Designing a small binder for the ribonuclease VapC

The binder covers a mostly helical surface of VapC, a bacterial ribonuclease, where leucine and phenylalanine side chains lie among charged and polar ones. It is an 89-residue minibinder that meets this surface mainly with its first and third helices.

Target sequence: MICLDTNVLIEILKNNRETLNKLQQLNVGFAISSISAMELLYGARDKKELIKLQAFLEKFKLIHLDQTSSERSLELIAGFAKSHALDIPDALIAATCLEHALPLFTYNLKDFRFIPGLVII

Starting binder sequence: NGGGKKYSLKFVRFIFDLNANMFDDEEPTRAVEKKIEKAKEESGEEDEEEAEISEEAYEEIMDLMDNFMESKKEFYEHFDRRFRRRRRR

Here is the predicted structure of the unmutated complex.
């Protein structure tokens, strides 16, 4: 099981062949955080797009935000927001992956690589 | 053939289902499904989770999906632009 960052979900949505080939080679299940799900749904222009994005998201394992992920994200923000420009969405995504012991697949390696214990694909 | 790589039919089905779930009433979706079923028959495996297909079959199916997705290009690129604008750094 691996966690997919929002930018990877967008490339899957676009049918990006390079992304799909990498995912095929991993041969594992795919999870997403509530943050990535919300980022996609928030991007919908109208109800028709929203329904399509909801249908797309149904195929991924959704990992809900909980108290432990919230507490971890506060620690990450306190530790890295000023030193590494860690922003709120990325802190919550990283906290979700850490609390569930999941590797993160992302195209924004610079935004996550400094976070201790986070395995990045 | 010279590929040597084998591709999971399970993964191909997963990607097809993503697209079909979003756009379930489109004729190109049926055409892609027919190619997947042909590749499954050619694999000789009844269990899709164990079935592997050639690189050529994989690329053919994925090319058909790309052709279908071209008609949806404005949806994806408009969405991509909105996401990048919101997440500026």
């Amino acid at each position: 099981m691996i966690c997919l960052d929002t930018n990877v979900l967008i490339e899957i949505l676009k049918n990006n062949r390079e992304t799909l080939n990498k995912l095929q080679q991993l041969n594992v299940g795919f999870a997403i955080s509530s943050i990535s799900a919300m980022e996609l749904l928030y991007g919908a222009r109208d109800k028709k797009e929203l329904i399509k994005l909801q249908a797309f998201l149904e195929k991924f394992k959704l990992i809900h935000l909980d108290q432990t992920s919230s507490e971890r994200s506060l620690e990450l923000i306190a530790g890295f927001a000023k030193s590494h420009a860690l922003d709120i969405p990325d802190a919550l995504i990283a906290a979700t992956c850490l609390e569930h012991a999941l590797p993160l697949f992302t195209y924004n390696l610079k935004d996550f690589r400094f976070i201790p214990g986070l395995v990045i694909i | 053939n010279g590929g040597g790589k084998k591709y999971s039919l399970k993964f191909v089905r997963f990607i097809f289902d993503l697209n079909a779930n979003m756009f379930d009433d489109e004729e190109p979706t049926r055409a892609v499904e027919k190619k997947i079923e042909k590749a499954k028959e050619e694999s000789g495996e009844e269990d899709e989770e164990e079935a592997e297909i050639s690189e050529e079959a994989y690329e053919e199916i994925m090319d058909l999906m790309d052709n279908f997705m071209e008609s949806k290009k404005e949806f994806y690129e408009h969405f991509d632009r909105r996401f990048r604008r919101r997440r500026r750094r």

All structures and binding effects here are inferred by computation, and none is observed experimentally. Each round makes mutations in the binder, working from the best design so far and being compared with it.

Q: Round 1 puts glutamate in place of Met62, methionine in place of His78, glutamine in place of Asp80 and leucine in place of Phe83, all in the third helix. Is this variant predicted to bind better or worse?

A: Far worse; predicted binding drops sharply, and the starting design stays. Glu62 forms a salt bridge with target Arg17 but lacks the methionine's contact with target Leu20. Met78 gives up target Arg45, and Leu83 no longer reaches target Thr6 and Ile10. Gln80 relieves a repulsion with target Glu11 but trades a salt bridge to target Lys14 for a hydrogen bond. Lost packing may outweigh the polar gains, though no single mutation can be blamed.

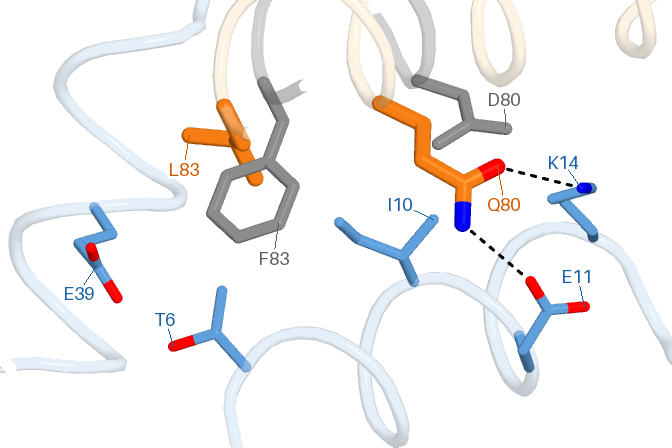
Glutamine in place of Asp80 and leucine in place of Phe83 near target Thr6, Ile10, Glu11, Lys14 and Glu39, with old side chains gray, new ones orange and target residues blue. Dashes in these pictures mark polar contacts in a single prediction; the text counts only contacts that most of the models share.

Q: Round 2 has leucine in place of Phe14, histidine in place of Asn21, isoleucine in place of Phe75 and tryptophan in place of Phe83. Do they make a better or a worse binder?

A: A worse binder is predicted, and the start stands. Trp83 adds a hydrogen bond to target Glu39, but the other positions lose ground. Leu14 keeps only target Phe30, His21 lacks the hydrogen bond to the backbone of target Ala55, and Ile75 falls away from target Leu13 and Leu53.

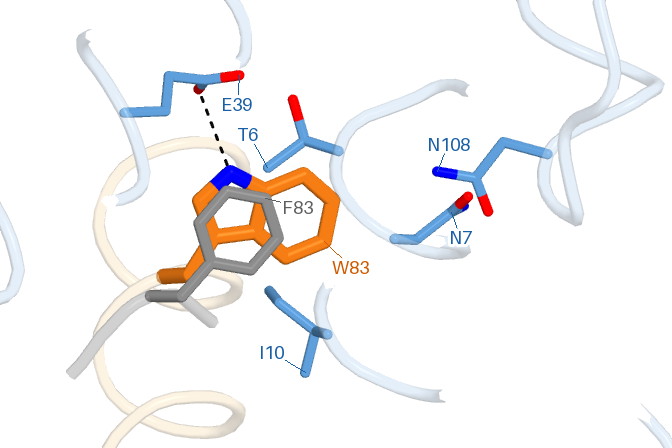
Tryptophan in place of Phe83, with target Thr6, Asn7, Ile10 and Glu39.

Q: In round 3, is binding better with phenylalanine in place of both Met22 and Tyr76, or not?

A: Better, yes, by prediction, and this becomes the best design so far. Phe22, in the first helix, touches target Leu13, Lys52 and Phe56 just as methionine does. Phe76, in the third, keeps target Leu13 and Lys14. A rigid ring may fill the hydrophobic site at 22 better, but the unchanged partners do not reveal which mutation helps.

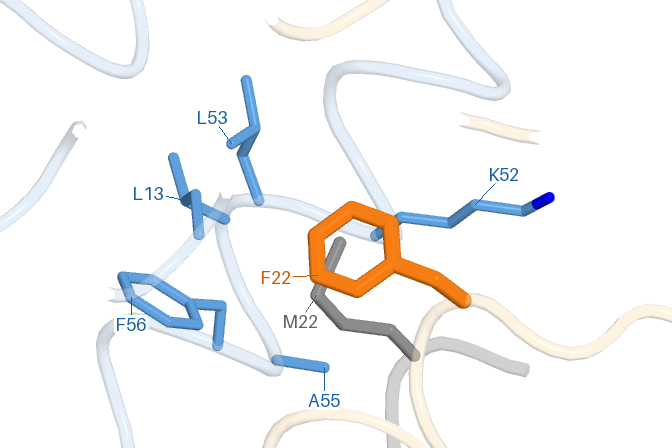
Phenylalanine in place of Met22, with target Leu13, Lys52 and Phe56.

Q: Round 4 offers leucine in place of Phe11, glutamate in place of Asp66, valine in place of Phe75 and arginine in place of Phe83. Should it bind better or worse?

A: Neither; predicted binding is about the same, so round 3 remains the base. Leu11 loses target Leu20 and Leu23 but retains target Phe30. Glu66 still pairs with target Arg17, and Val75 still touches target Glu49. Arg83 exchanges packing for salt bridges to target Asp5, Glu39 and Asp90, so gains and losses may cancel.

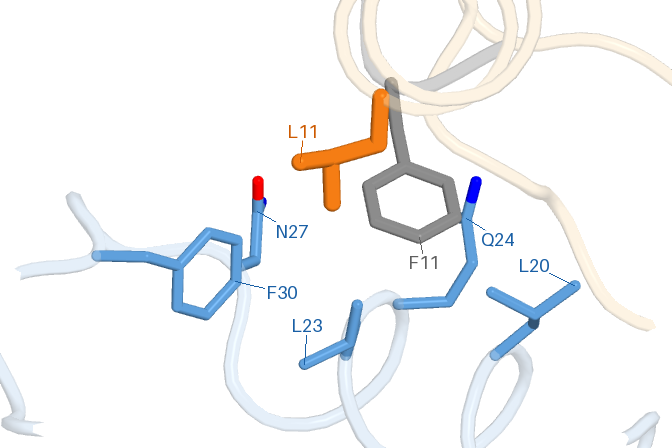
Leucine in place of Phe11, with target Leu20, Leu23, Gln24 and Phe30.

Q: How would you assess round 5, with serine in place of Phe11?

A: A worse binder, as modelled, so Phe11 stays. Its ring extends from the first helix to target Leu20, Leu23, Gln24 and Phe30. Serine reaches only that glutamine, and its new hydrogen bond apparently cannot repay the lost hydrophobic contact.

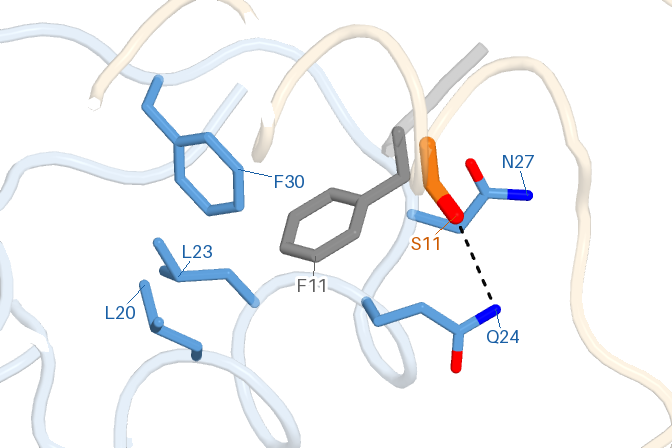
Serine in place of Phe11, with target Leu20, Leu23, Gln24 and Phe30.

Q: Does binding improve in round 6, with tyrosine in place of Ser8, leucine in place of Phe14, leucine in place of Tyr58 and asparagine in place of Arg89?

A: No. It is predicted to be far worse, and none is kept. Tyr8 makes a backbone hydrogen bond to target Gln24, but Leu14 again misses target Lys59 and Phe60. Leu58 cannot supply the tyrosine's hydrogen bond to target Asn21, and the terminal Asn89 loses salt bridges to target Asp5 and Asp90. Any of these losses could contribute.

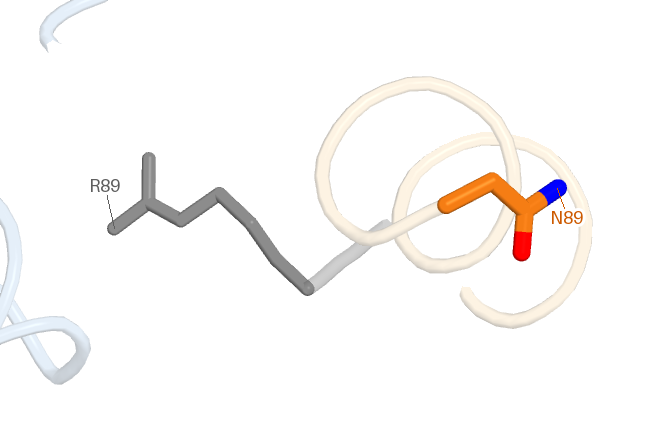
Asparagine in place of Arg89, with the old binder laid onto the new pose and no target residue near enough to draw.

Q: Round 7 puts leucine in place of Phe79. Is that better or worse for binding?

A: Better; predicted binding improves, and Leu79 is carried forward. The phenylalanine lies against target Ile10, Leu40 and Gly43, whereas leucine touches target Gly43 and Leu53. Hydrogen bonds also shift at the binder's distant Ser8 and Asn21. A smaller hydrophobic side chain may let the binder settle differently, though the local contacts alone do not explain the gain.

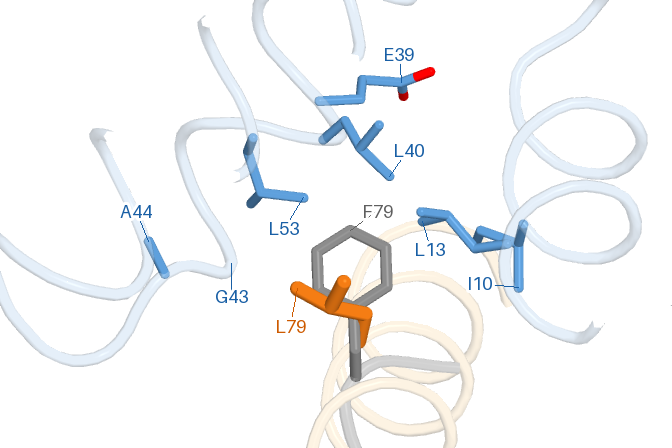
Leucine in place of Phe79, with target Ile10, Leu40, Gly43 and Leu53.

Q: What kind of binder comes from round 8, with asparagine in place of Met65?

A: One with comparable predicted binding, and Met65 stays. Both side chains only graze target Asn15, so there is probably little to gain or lose.

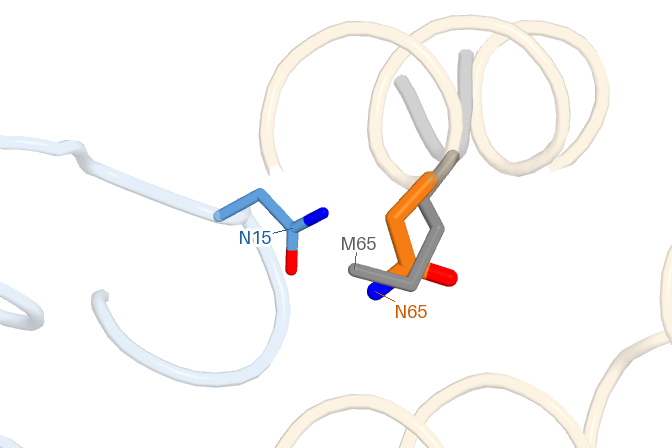
Asparagine in place of Met65, with target Asn15.

Q: Is binding better after round 9, with tryptophan in place of Phe75 and lysine in place of Leu79?

A: No, it is computed to be far worse, and both are dropped. Trp75 preserves contact with target Glu49 and Leu53, while Lys79 leaves target Gly43 and hardly meets target Leu53. A charge in this hydrophobic spot is a plausible cause, although the bulkier tryptophan may share the blame.

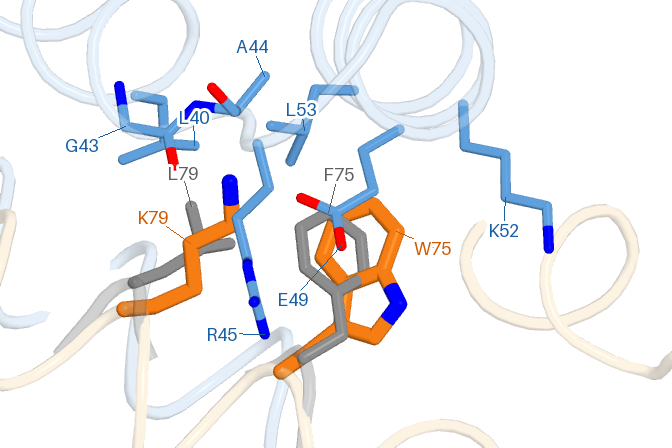
Tryptophan in place of Phe75 and lysine in place of Leu79, with target Gly43, Glu49 and Leu53.

Q: Round 10 has arginine in place of Phe22. Would it bind better or worse?

A: Far worse; modelled binding falls steeply, so Phe22 stays. Arginine hydrogen-bonds to the backbone of target Leu13 but abandons target Lys52 and Phe56. Its positive charge likely suits neither a hydrophobic site nor a neighboring lysine.

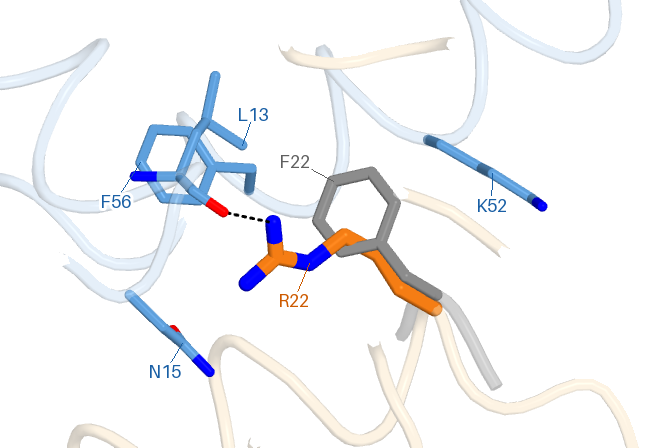
Arginine in place of Phe22, with target Leu13, Asn15, Lys52 and Phe56.

Q: Does glutamine in place of Glu77, in round 11, make a better or a worse binder?

A: Neither; it stays comparable in the prediction and is not adopted. The third helix loses a salt bridge to target Lys14, which seems to contribute little.

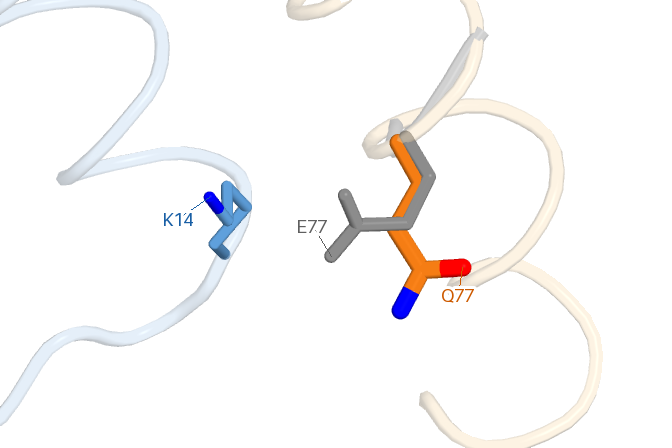
Glutamine in place of Glu77, with target Lys14.

Q: With asparagine in place of Phe14, is round 12 an improvement?

A: No, predicted binding is worse, and Phe14 stays. The ring rests against target Phe30 and Phe60, while asparagine makes no lasting contact. This suggests that the aromatic patch needs a large nonpolar partner, consistent with both rounds that include Leu14.

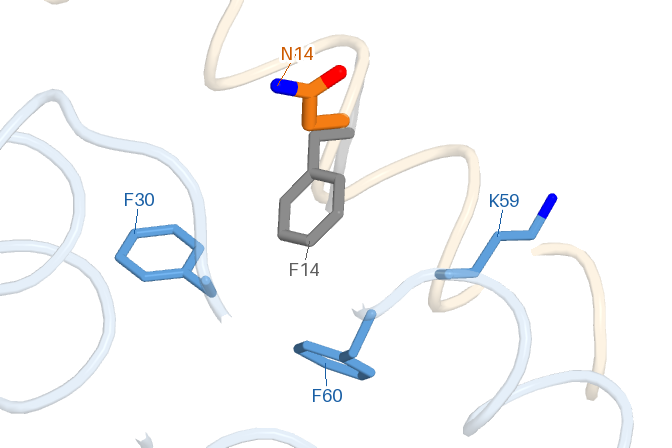
Asparagine in place of Phe14, with target Phe30, Lys59 and Phe60.

Q: Round 13 changes the first helix, with glutamate in place of Asp17, alanine in place of Leu18, leucine in place of Asn19 and proline in place of Asn21. Better or worse?

A: Better; binding is expected to improve, and all four enter the best design so far. Glu17 reaches target Lys59, and Ala18 keeps target Phe56 and Lys59 while losing target Phe60. Leu19 exchanges a hydrogen bond to target Asn15 for packing against it and target Leu13 and Phe56. Pro21, near the helix end, replaces hydrogen bonds with packing on target Lys52 and Ala55. Broader nonpolar contact may explain the gain, but the credit belongs to the group.

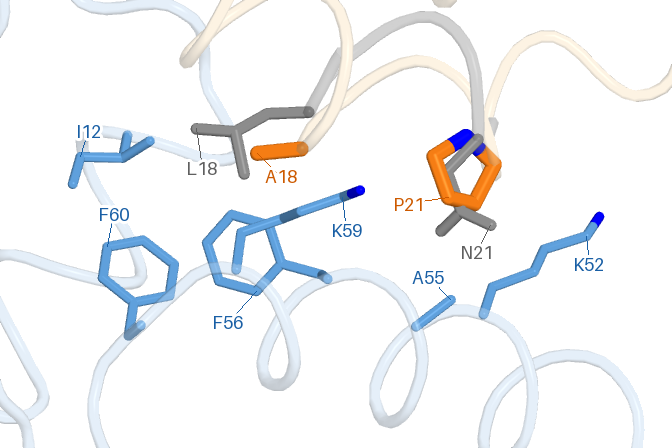
Alanine in place of Leu18 and proline in place of Asn21, with target Lys52, Ala55, Phe56, Lys59 and Phe60.

Q: How would you judge round 14, with glycine in place of Ser8, glutamate in place of Phe75, valine in place of Phe76 and tryptophan in place of Arg82?

A: A worse binder is predicted, so round 13 stands. Gly8 loses a backbone hydrogen bond to target Gln24. Glu75 leaves target Leu53 and sets a negative charge beside target Glu49, a likely repulsion. Val76 keeps its partners and Trp82 adds target Gly43, but their separate effects are unknown.

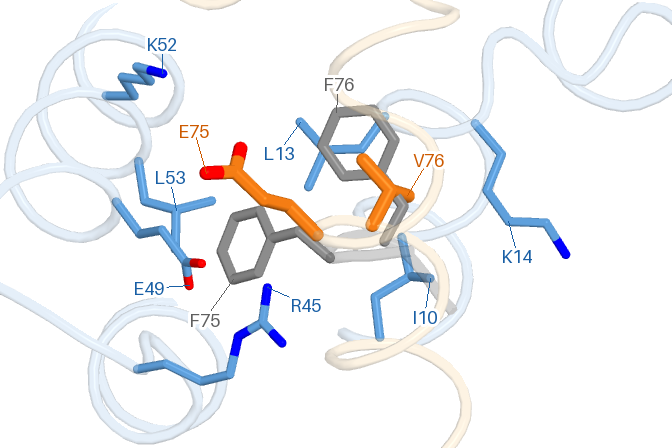
Glutamate in place of Phe75 and valine in place of Phe76, with target Leu13, Lys14, Glu49 and Leu53.

Q: Is binding better in round 15, with glutamine in place of Met65 and glycine in place of Leu79?

A: No, it is worse as modelled, and neither is kept. Gln65 gains a hydrogen bond to target Asn15, while Gly79 loses touch with target Gly43. Since position 65 tolerates an amide in round 8, glycine is the likelier cause: it leaves a gap and tends to destabilize helices.

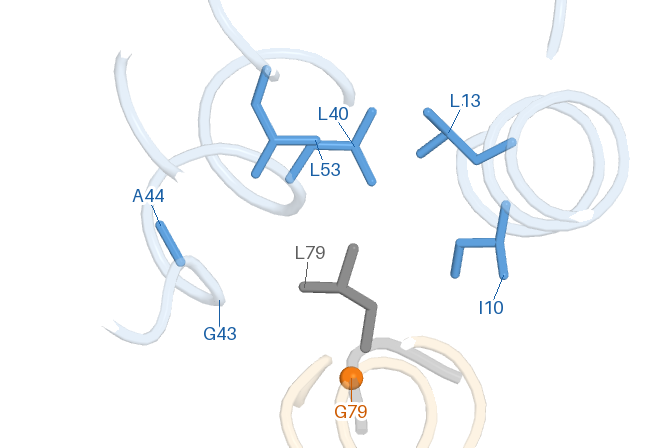
Glycine in place of Leu79, with target Ile10, Leu40, Gly43 and Leu53.

Q: Round 16 puts leucine in place of Glu77. Does predicted binding rise or fall?

A: Neither, it is about the same, and Glu77 stays. As with glutamine, the salt bridge to target Lys14 disappears at little apparent cost, perhaps because the binder's Asp80 also pairs with that lysine.

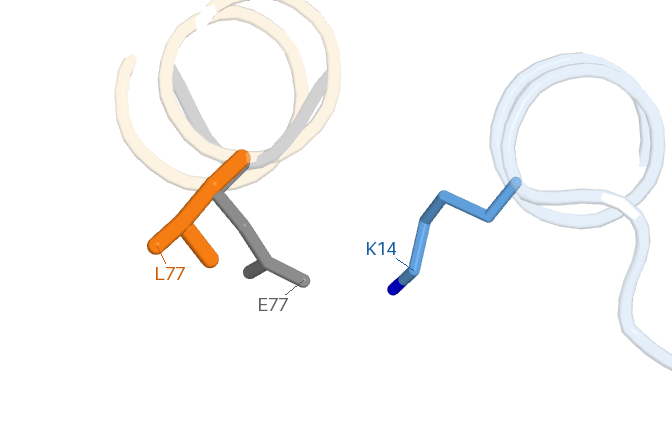
Leucine in place of Glu77, with target Lys14.

The best design overall comes from round 13 and also carries the mutations of rounds 3 and 7. It is predicted to bind far better than the start, with a confidently modelled interface.

Final binder sequence: NGGGKKYSLKFVRFIFEALAPFFDDEEPTRAVEKKIEKAKEESGEEDEEEAEISEEAYEEIMDLMDNFMESKKEFFEHLDRRFRRRRRR

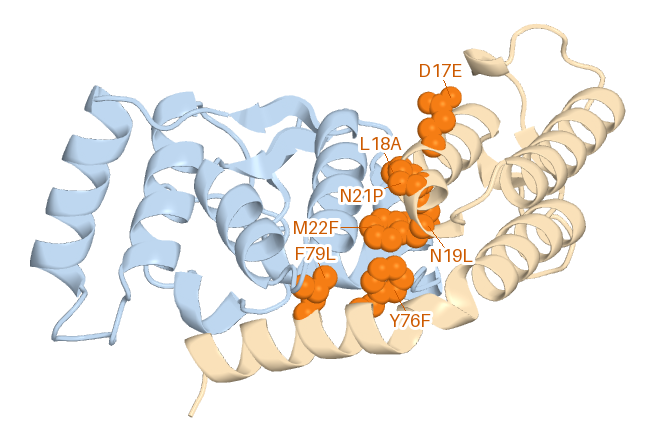
The whole final complex, with the target pale blue, the binder pale orange and side chains that differ from the start as orange spheres.

For this target, the predictions favor hydrophobic side chains along the binder's first helix: Phe11 against target Leu20, Leu23 and Phe30, Phe14 against target Phe30 and Phe60, and Phe22 against target Leu13 and Phe56. Glu17, Ala18, Leu19 and Pro21 are favored as a set. In the third helix, leucine is preferred to phenylalanine at 79, with phenylalanines retained at 75, 76 and 83. Acidic binder residues face target Arg17 and Lys14, and the binder's Arg87 meets target Asp90 and Asp111, although most of these pairings are not tested alone. Positions 65 and 77 appear tolerant.

The predictions argue against small polar residues at binder positions 11 and 14 and against arginine at 22. Less directly, they disfavor lysine or glycine at 79 and a negative charge at 75. Where the target offers a hydrophobic patch, they favor covering it over trading that contact for a hydrogen bond.